Biochemist: How does a nanobody grip helices that mix hydrophobic side chains with charged and polar ones? That is the problem posed by this MarR-family DNA-binding transcriptional regulator from Lentzea.

The target sequence: MDAGELGLRYLTTSARIRRTVDERMAASGVSLARTKILQVLAGLGPVKQTRLATELGMAARSITQAVEAMERDGLVKRSSDAADKRAKVVSATPAGLAALTAGEASGDAVLRSIFERLGPARLEALDEILEVLGEHD

The starting nanobody: QLQLVESGGGLVQAGGSLRLSCTASGSTFVMGWFRQGPGKEREFVAVISANGATTYYVDSVKGRFTISRDNAKNTLYLQMNSLKSEDTAVYYCAAGLRGKLLNVYWGKGTRVTVSS

The predicted pose of the binder on its target:
């Protein structure tokens, strides 16, 4: 088994798993991207949209598009900052909090469904492999 | 590892009340209740923010169920009033941790049976 070829298969398989998680979460109404935004908001409370972009490592345009869509869907609310009226402050709504919880539960269920098929021995082996691979992060 | 232990389930007649509790082994973030009825998938019931100020309920329990938390005791509650046979399920406590995406901790569940 060539190590480089196996590494490429690992990256490809990881991307497919992430896409599966995204698709199944979206089918229940909350994408992985929206869940990430809601988690940051739930943790930090109301924050400037620029701070939200920094926390998520997202471009300003991408965060703006996502927040606008989520506001339209009732998951977040924007208001003007008292100290700087050009700055938008974003917070999660009660419906957004529910969406966060449902999204995390859905994502957890999908990950469990994918990985439980390995069985205990393979799960232990994978855990060891991932630890070795992660030592250089 | 965060552990969640539910209690308070049991058998109750329709129209009755139960109070569920969930004690966490440490500090938690957003917490919620889910339930799984016979032959059904696990469904959302209620959620409460970390500081307890914001709550949300699935429509079918709104006005009948009240979620609350006591952060000093690391305990989540669900007061269930006007119980219906449709509320028969295993009730699960769920908790997230601050800054941990998709890292949800679950209790083992407590059974609620509502007899007609």

Structural biologist: All structures and binding outcomes here are computed, not measured. Numbering is sequential along each chain, with no antibody scheme. Each candidate is compared with the best design so far, the parent sequence.

Biochemist: Does V47I with Y56L damage the interface?

Structural biologist: Yes, predicted binding suffers. Binder V47 rests on target L97 and A98, and binder Y56 covers target P94, A95 and A98. The candidate has no reliable pose, so contacts cannot say which replacement hurts.

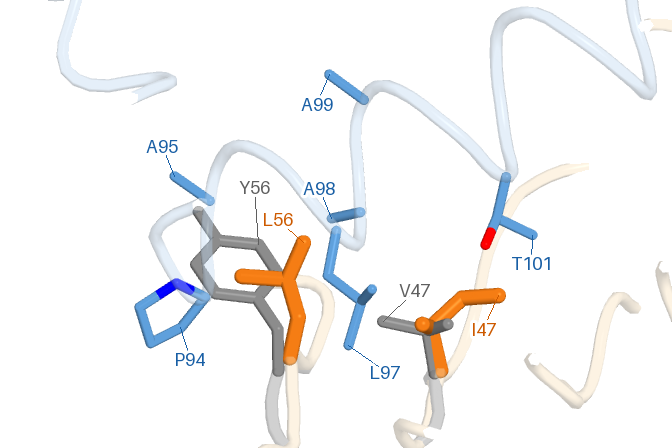
V47I and Y56L laid onto the parent pose near target P94, L97 and A98, with old side chains gray, new ones orange and target residues blue. Dashes in these pictures mark polar contacts in a single prediction; a bond that most other predictions lack is treated as absent in the text.

Biochemist: Does V47I with L102K push affinity up or down?

Structural biologist: Down, in the prediction, with no trustworthy pose. Binder L102 sits among target M25, L32, G107 and L111. Burying a charge there is probably costly, though V47I may contribute.

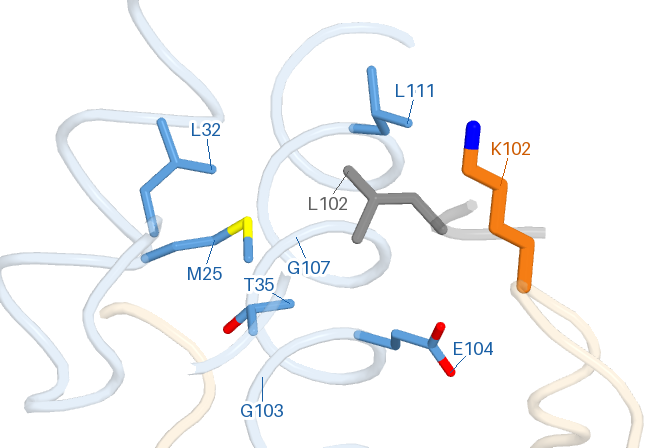
L102K beside target M25, L32, G107 and L111.

Biochemist: Estimate whether F29Y with G99Q improves, impairs or maintains binding.

Structural biologist: It is expected to impair it. Binder F29 lies against target A42 and G43, while binder G99 only grazes target Q39. Both replacements add polar groups, but the candidate cannot be placed confidently, leaving the cause open.

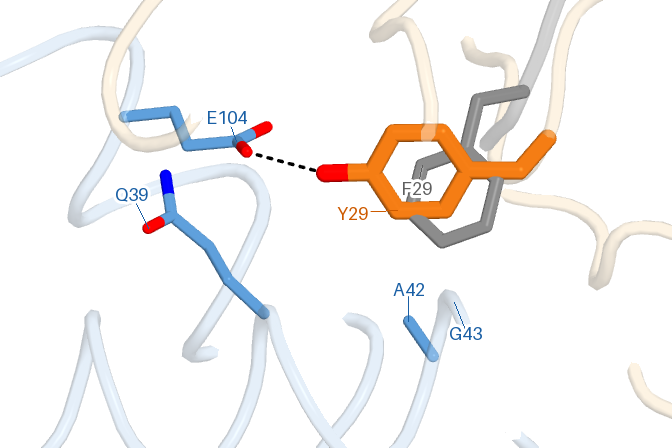
F29Y beside target Q39, A42 and G43.

Biochemist: True or false: F29Y with Y56F binds less tightly than the parent sequence.

Structural biologist: True, as modelled. One ring gains a hydroxyl near target A42 and G43, and the other loses one near target P94, A95 and A98. Without a dependable pose, neither can be singled out.

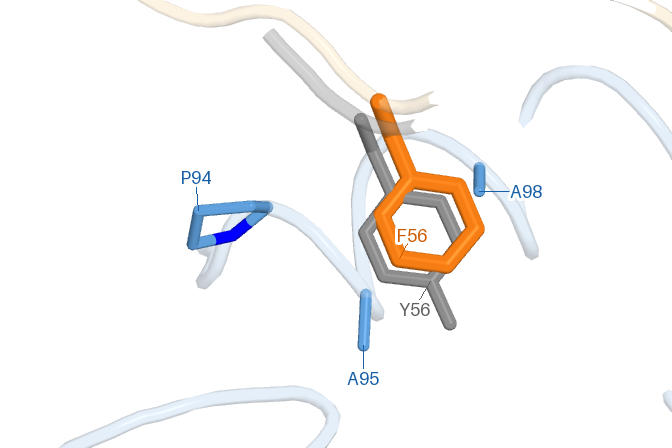
Y56F beside target P94, A95 and A98.

Biochemist: Can you tell me whether L101F damages the interface?

Structural biologist: It is predicted to benefit binding, and this becomes the parent sequence. The ring keeps leucine's contacts with target T35, K36 and Q39 and also reaches L32, so extra hydrophobic contact may explain the gain. Backbone hydrogen bonds shift too: binder residues 100 and 101 lose theirs to target Q39, while binder L102 and V104 gain bonds to target E104 and R112, respectively.

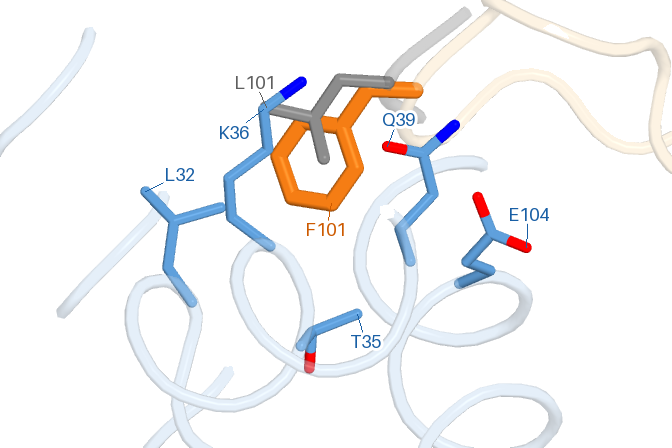
L101F beside target L32, T35, K36 and Q39.

Biochemist: Do G96L and N103H together move affinity up or down?

Structural biologist: Up, by computation, and both carry forward. Binder G96 has no lasting contact, whereas leucine reaches target L100 and E104, plausibly filling unused space. Binder residue 103 only brushes the target either way. Nearby, binder F101 gains contact with target E104, and binder V104 loses its bond to target R112. Neither replacement is isolated.

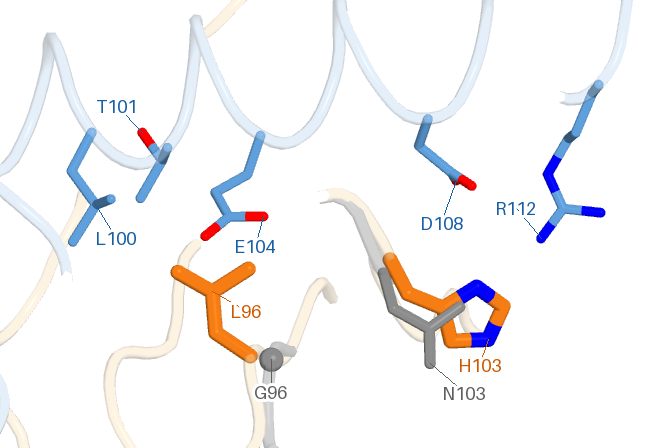
G96L and N103H beside target L100, E104, D108 and R112.

Biochemist: What is your estimate for F29K with S49R: improved, impaired or maintained?

Structural biologist: Predicted binding is greatly impaired, and the pose changes. Binder K29 loses the ring's contacts with target A42 and G43. Binder R49 lies on target L97 and A98, where serine hardly reaches L97. Either the lost ring or the added bulk could drive the shift.

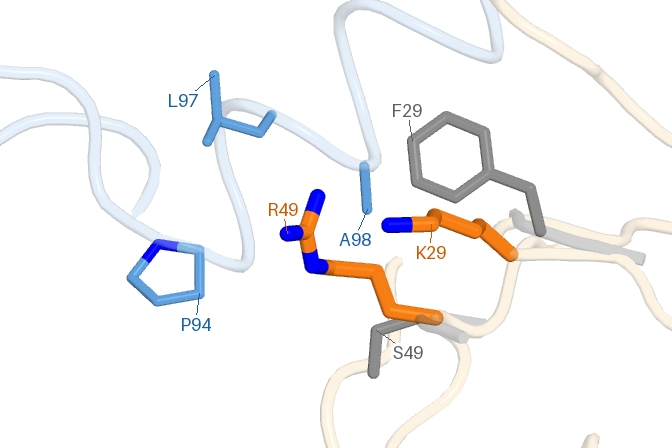
F29K and S49R, with the old binder laid onto the new pose and target P94, L97 and A98 drawn.

Biochemist: True or false: Y56L with L102Y loosens binding.

Structural biologist: True, it is expected to bind far less tightly, and no convincing pose emerges. Binder position 56 gives up its ring over target P94, A95 and A98. Tyrosine may also fit poorly where binder L102 meets target M25, L32 and L111, but that is inference.

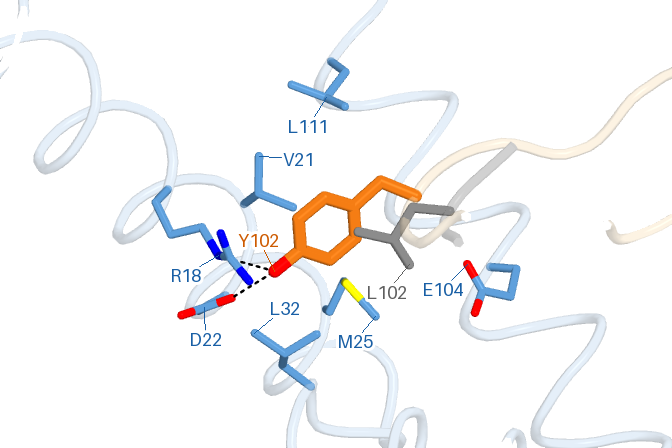
L102Y beside target V21, M25, L32 and L111.

Biochemist: Would V47I with Y56P harm the interface?

Structural biologist: Yes, modelled binding suffers badly. Binder I47 keeps target L97 but trades A98 for T101. Binder P56 touches target P94 and L97, losing A95 and A98. Uncovering those alanines may matter, and proline may strain the binder's strand.

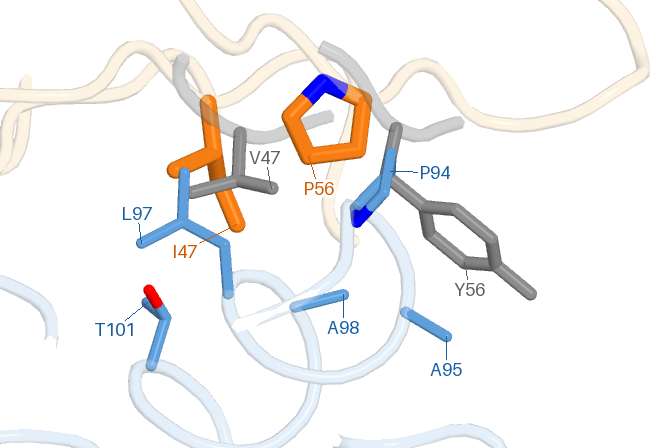
V47I and Y56P beside target P94, A95, L97, A98 and T101.

Biochemist: Which way does F29W with G99D push affinity?

Structural biologist: Up, the prediction says, and both join the parent sequence. Tryptophan keeps target A42 and G43 and adds Q39 and L100. Binder R98 gains a backbone hydrogen bond to target Q39, though binder L102 loses target M25. Binder residue 99 makes no persistent contact before or after, so the broader ring is the likelier cause, but it is not tested alone.

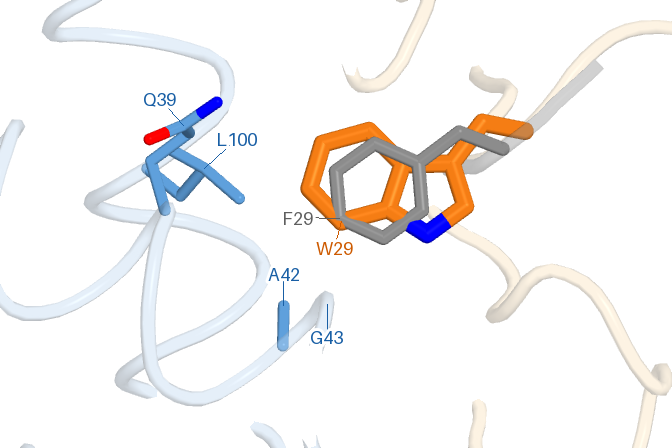
F29W beside target Q39, A42, G43 and L100.

Biochemist: Does F101I with H103E improve, impair or maintain binding?

Structural biologist: It roughly maintains predicted binding, so the parent sequence stays. Isoleucine holds target T35, K36 and Q39 but loses L32 and E104. Binder H103, in this parent, has a backbone hydrogen bond to target E104, which glutamate lacks. New contacts may compensate, including a backbone bond from binder L97 to target Q39.

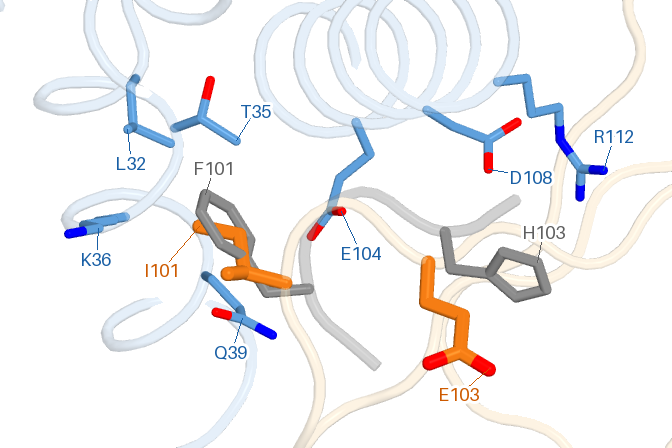
F101I and H103E beside target L32, K36, Q39, E104 and D108.

Biochemist: True or false: W29G with H103N binds less tightly than its parent.

Structural biologist: True, computed binding is weaker. Glycine gives up tryptophan's contacts with target Q39, A42, G43 and L100, while binder N103 retains the backbone bond to target E104. That suggests the missing ring is responsible.

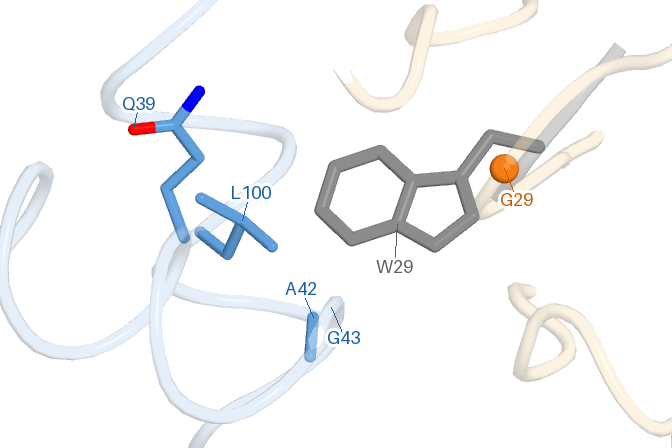
W29G beside target Q39, A42, G43 and L100.

Biochemist: Is V30T with V47Y damaging to the interface?

Structural biologist: Yes, predicted binding falls sharply. In the parent sequence both valines touch target L97, and binder V47 also meets target A98. Tyrosine might crowd that helix, and threonine adds polarity, but there is no reliable pose to support either idea.

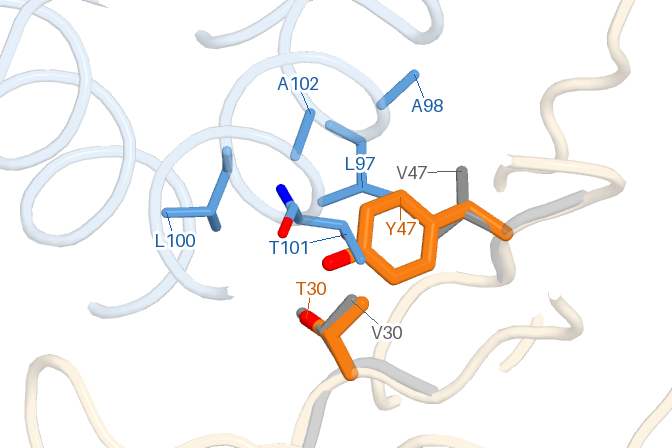
V30T and V47Y laid onto the parent pose near target L97, A98 and T101.

Biochemist: Does V104T send affinity up or down?

Structural biologist: Neither direction, it seems from the model, and it is not kept. Valine contacts target E104, A105 and D108, while threonine hydrogen-bonds to the backbone of target A105. The bond may simply offset lost packing.

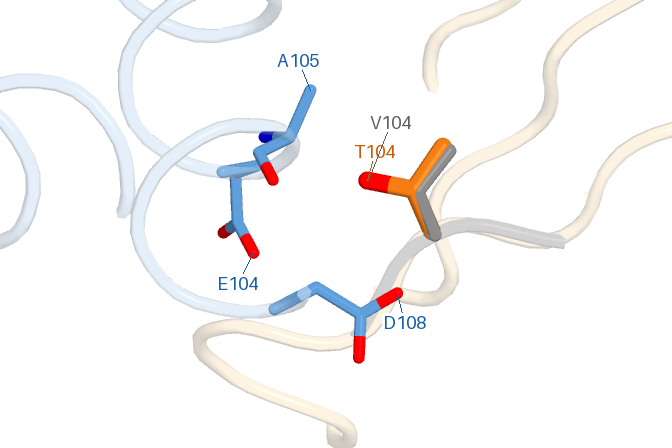
V104T beside target E104, A105 and D108.

Biochemist: Estimate the effect of F101S with V104P.

Structural biologist: It is predicted to impair binding severely. Serine hydrogen-bonds to target Q39 but loses the ring's packing, including that on target L32, T35 and K36. Proline keeps target E104 and D108 but loses A105. Lost hydrophobic surface and a constrained backbone could both contribute.

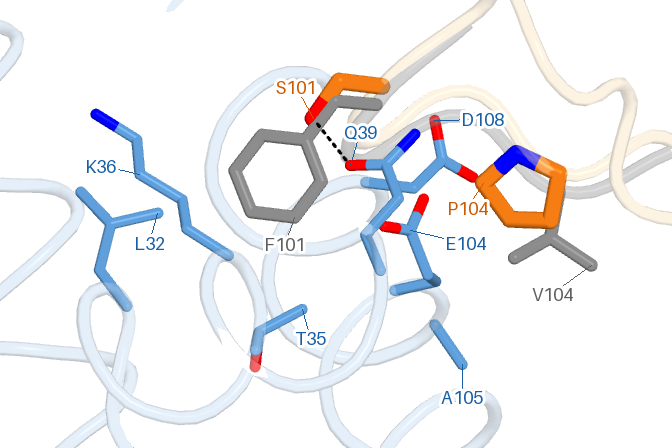
F101S and V104P beside target L32, K36, Q39, E104 and A105.

Biochemist: Which design is best overall?

Structural biologist: The one carrying F29W, G96L, G99D, L101F and N103H. It is predicted to bind far better than the start, with a confidently modelled interface.

Its sequence: QLQLVESGGGLVQAGGSLRLSCTASGSTWVMGWFRQGPGKEREFVAVISANGATTYYVDSVKGRFTISRDNAKNTLYLQMNSLKSEDTAVYYCAALLRDKFLHVYWGKGTRVTVSS

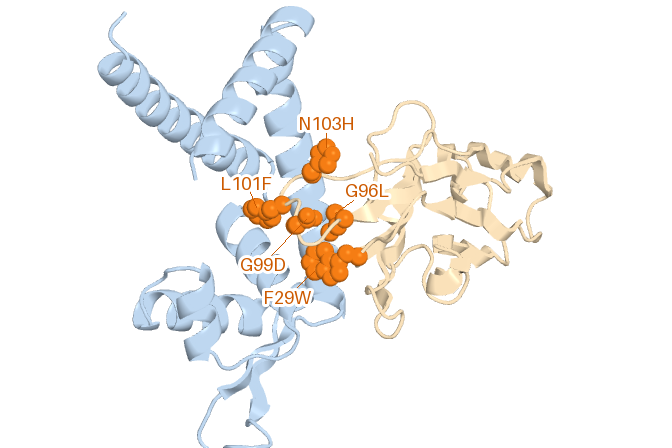
The final complex, with the target pale blue, the binder pale orange and side chains that differ from the start as orange spheres.

Biochemist: So what does this target want from a binder?

Structural biologist: The predictions favor broad hydrophobic coverage of its helices, with polar target Q39 and E104 hydrogen-bonded by the binder's backbone. Binder position 101 suits a sizeable nonpolar side chain: phenylalanine gives the only isolated gain, though isoleucine is tolerated alongside H103E. Tryptophan at binder 29, over target A42 and G43, and leucine at binder 96, against target L100, are also favored, each as part of a pair.

On the binder, the predictions support keeping V47 and Y56 over target A98, and L102 in its hydrophobic patch. Binder 103 appears permissive, and 104 accepts valine or threonine. They disfavor candidates that remove the ring at binder 29 or 56, enlarge 47, put lysine or tyrosine at 102, or combine serine at 101 with proline at 104. Even F29Y fares worse in both its pairings. All these warnings come from paired replacements, so individual blame remains uncertain.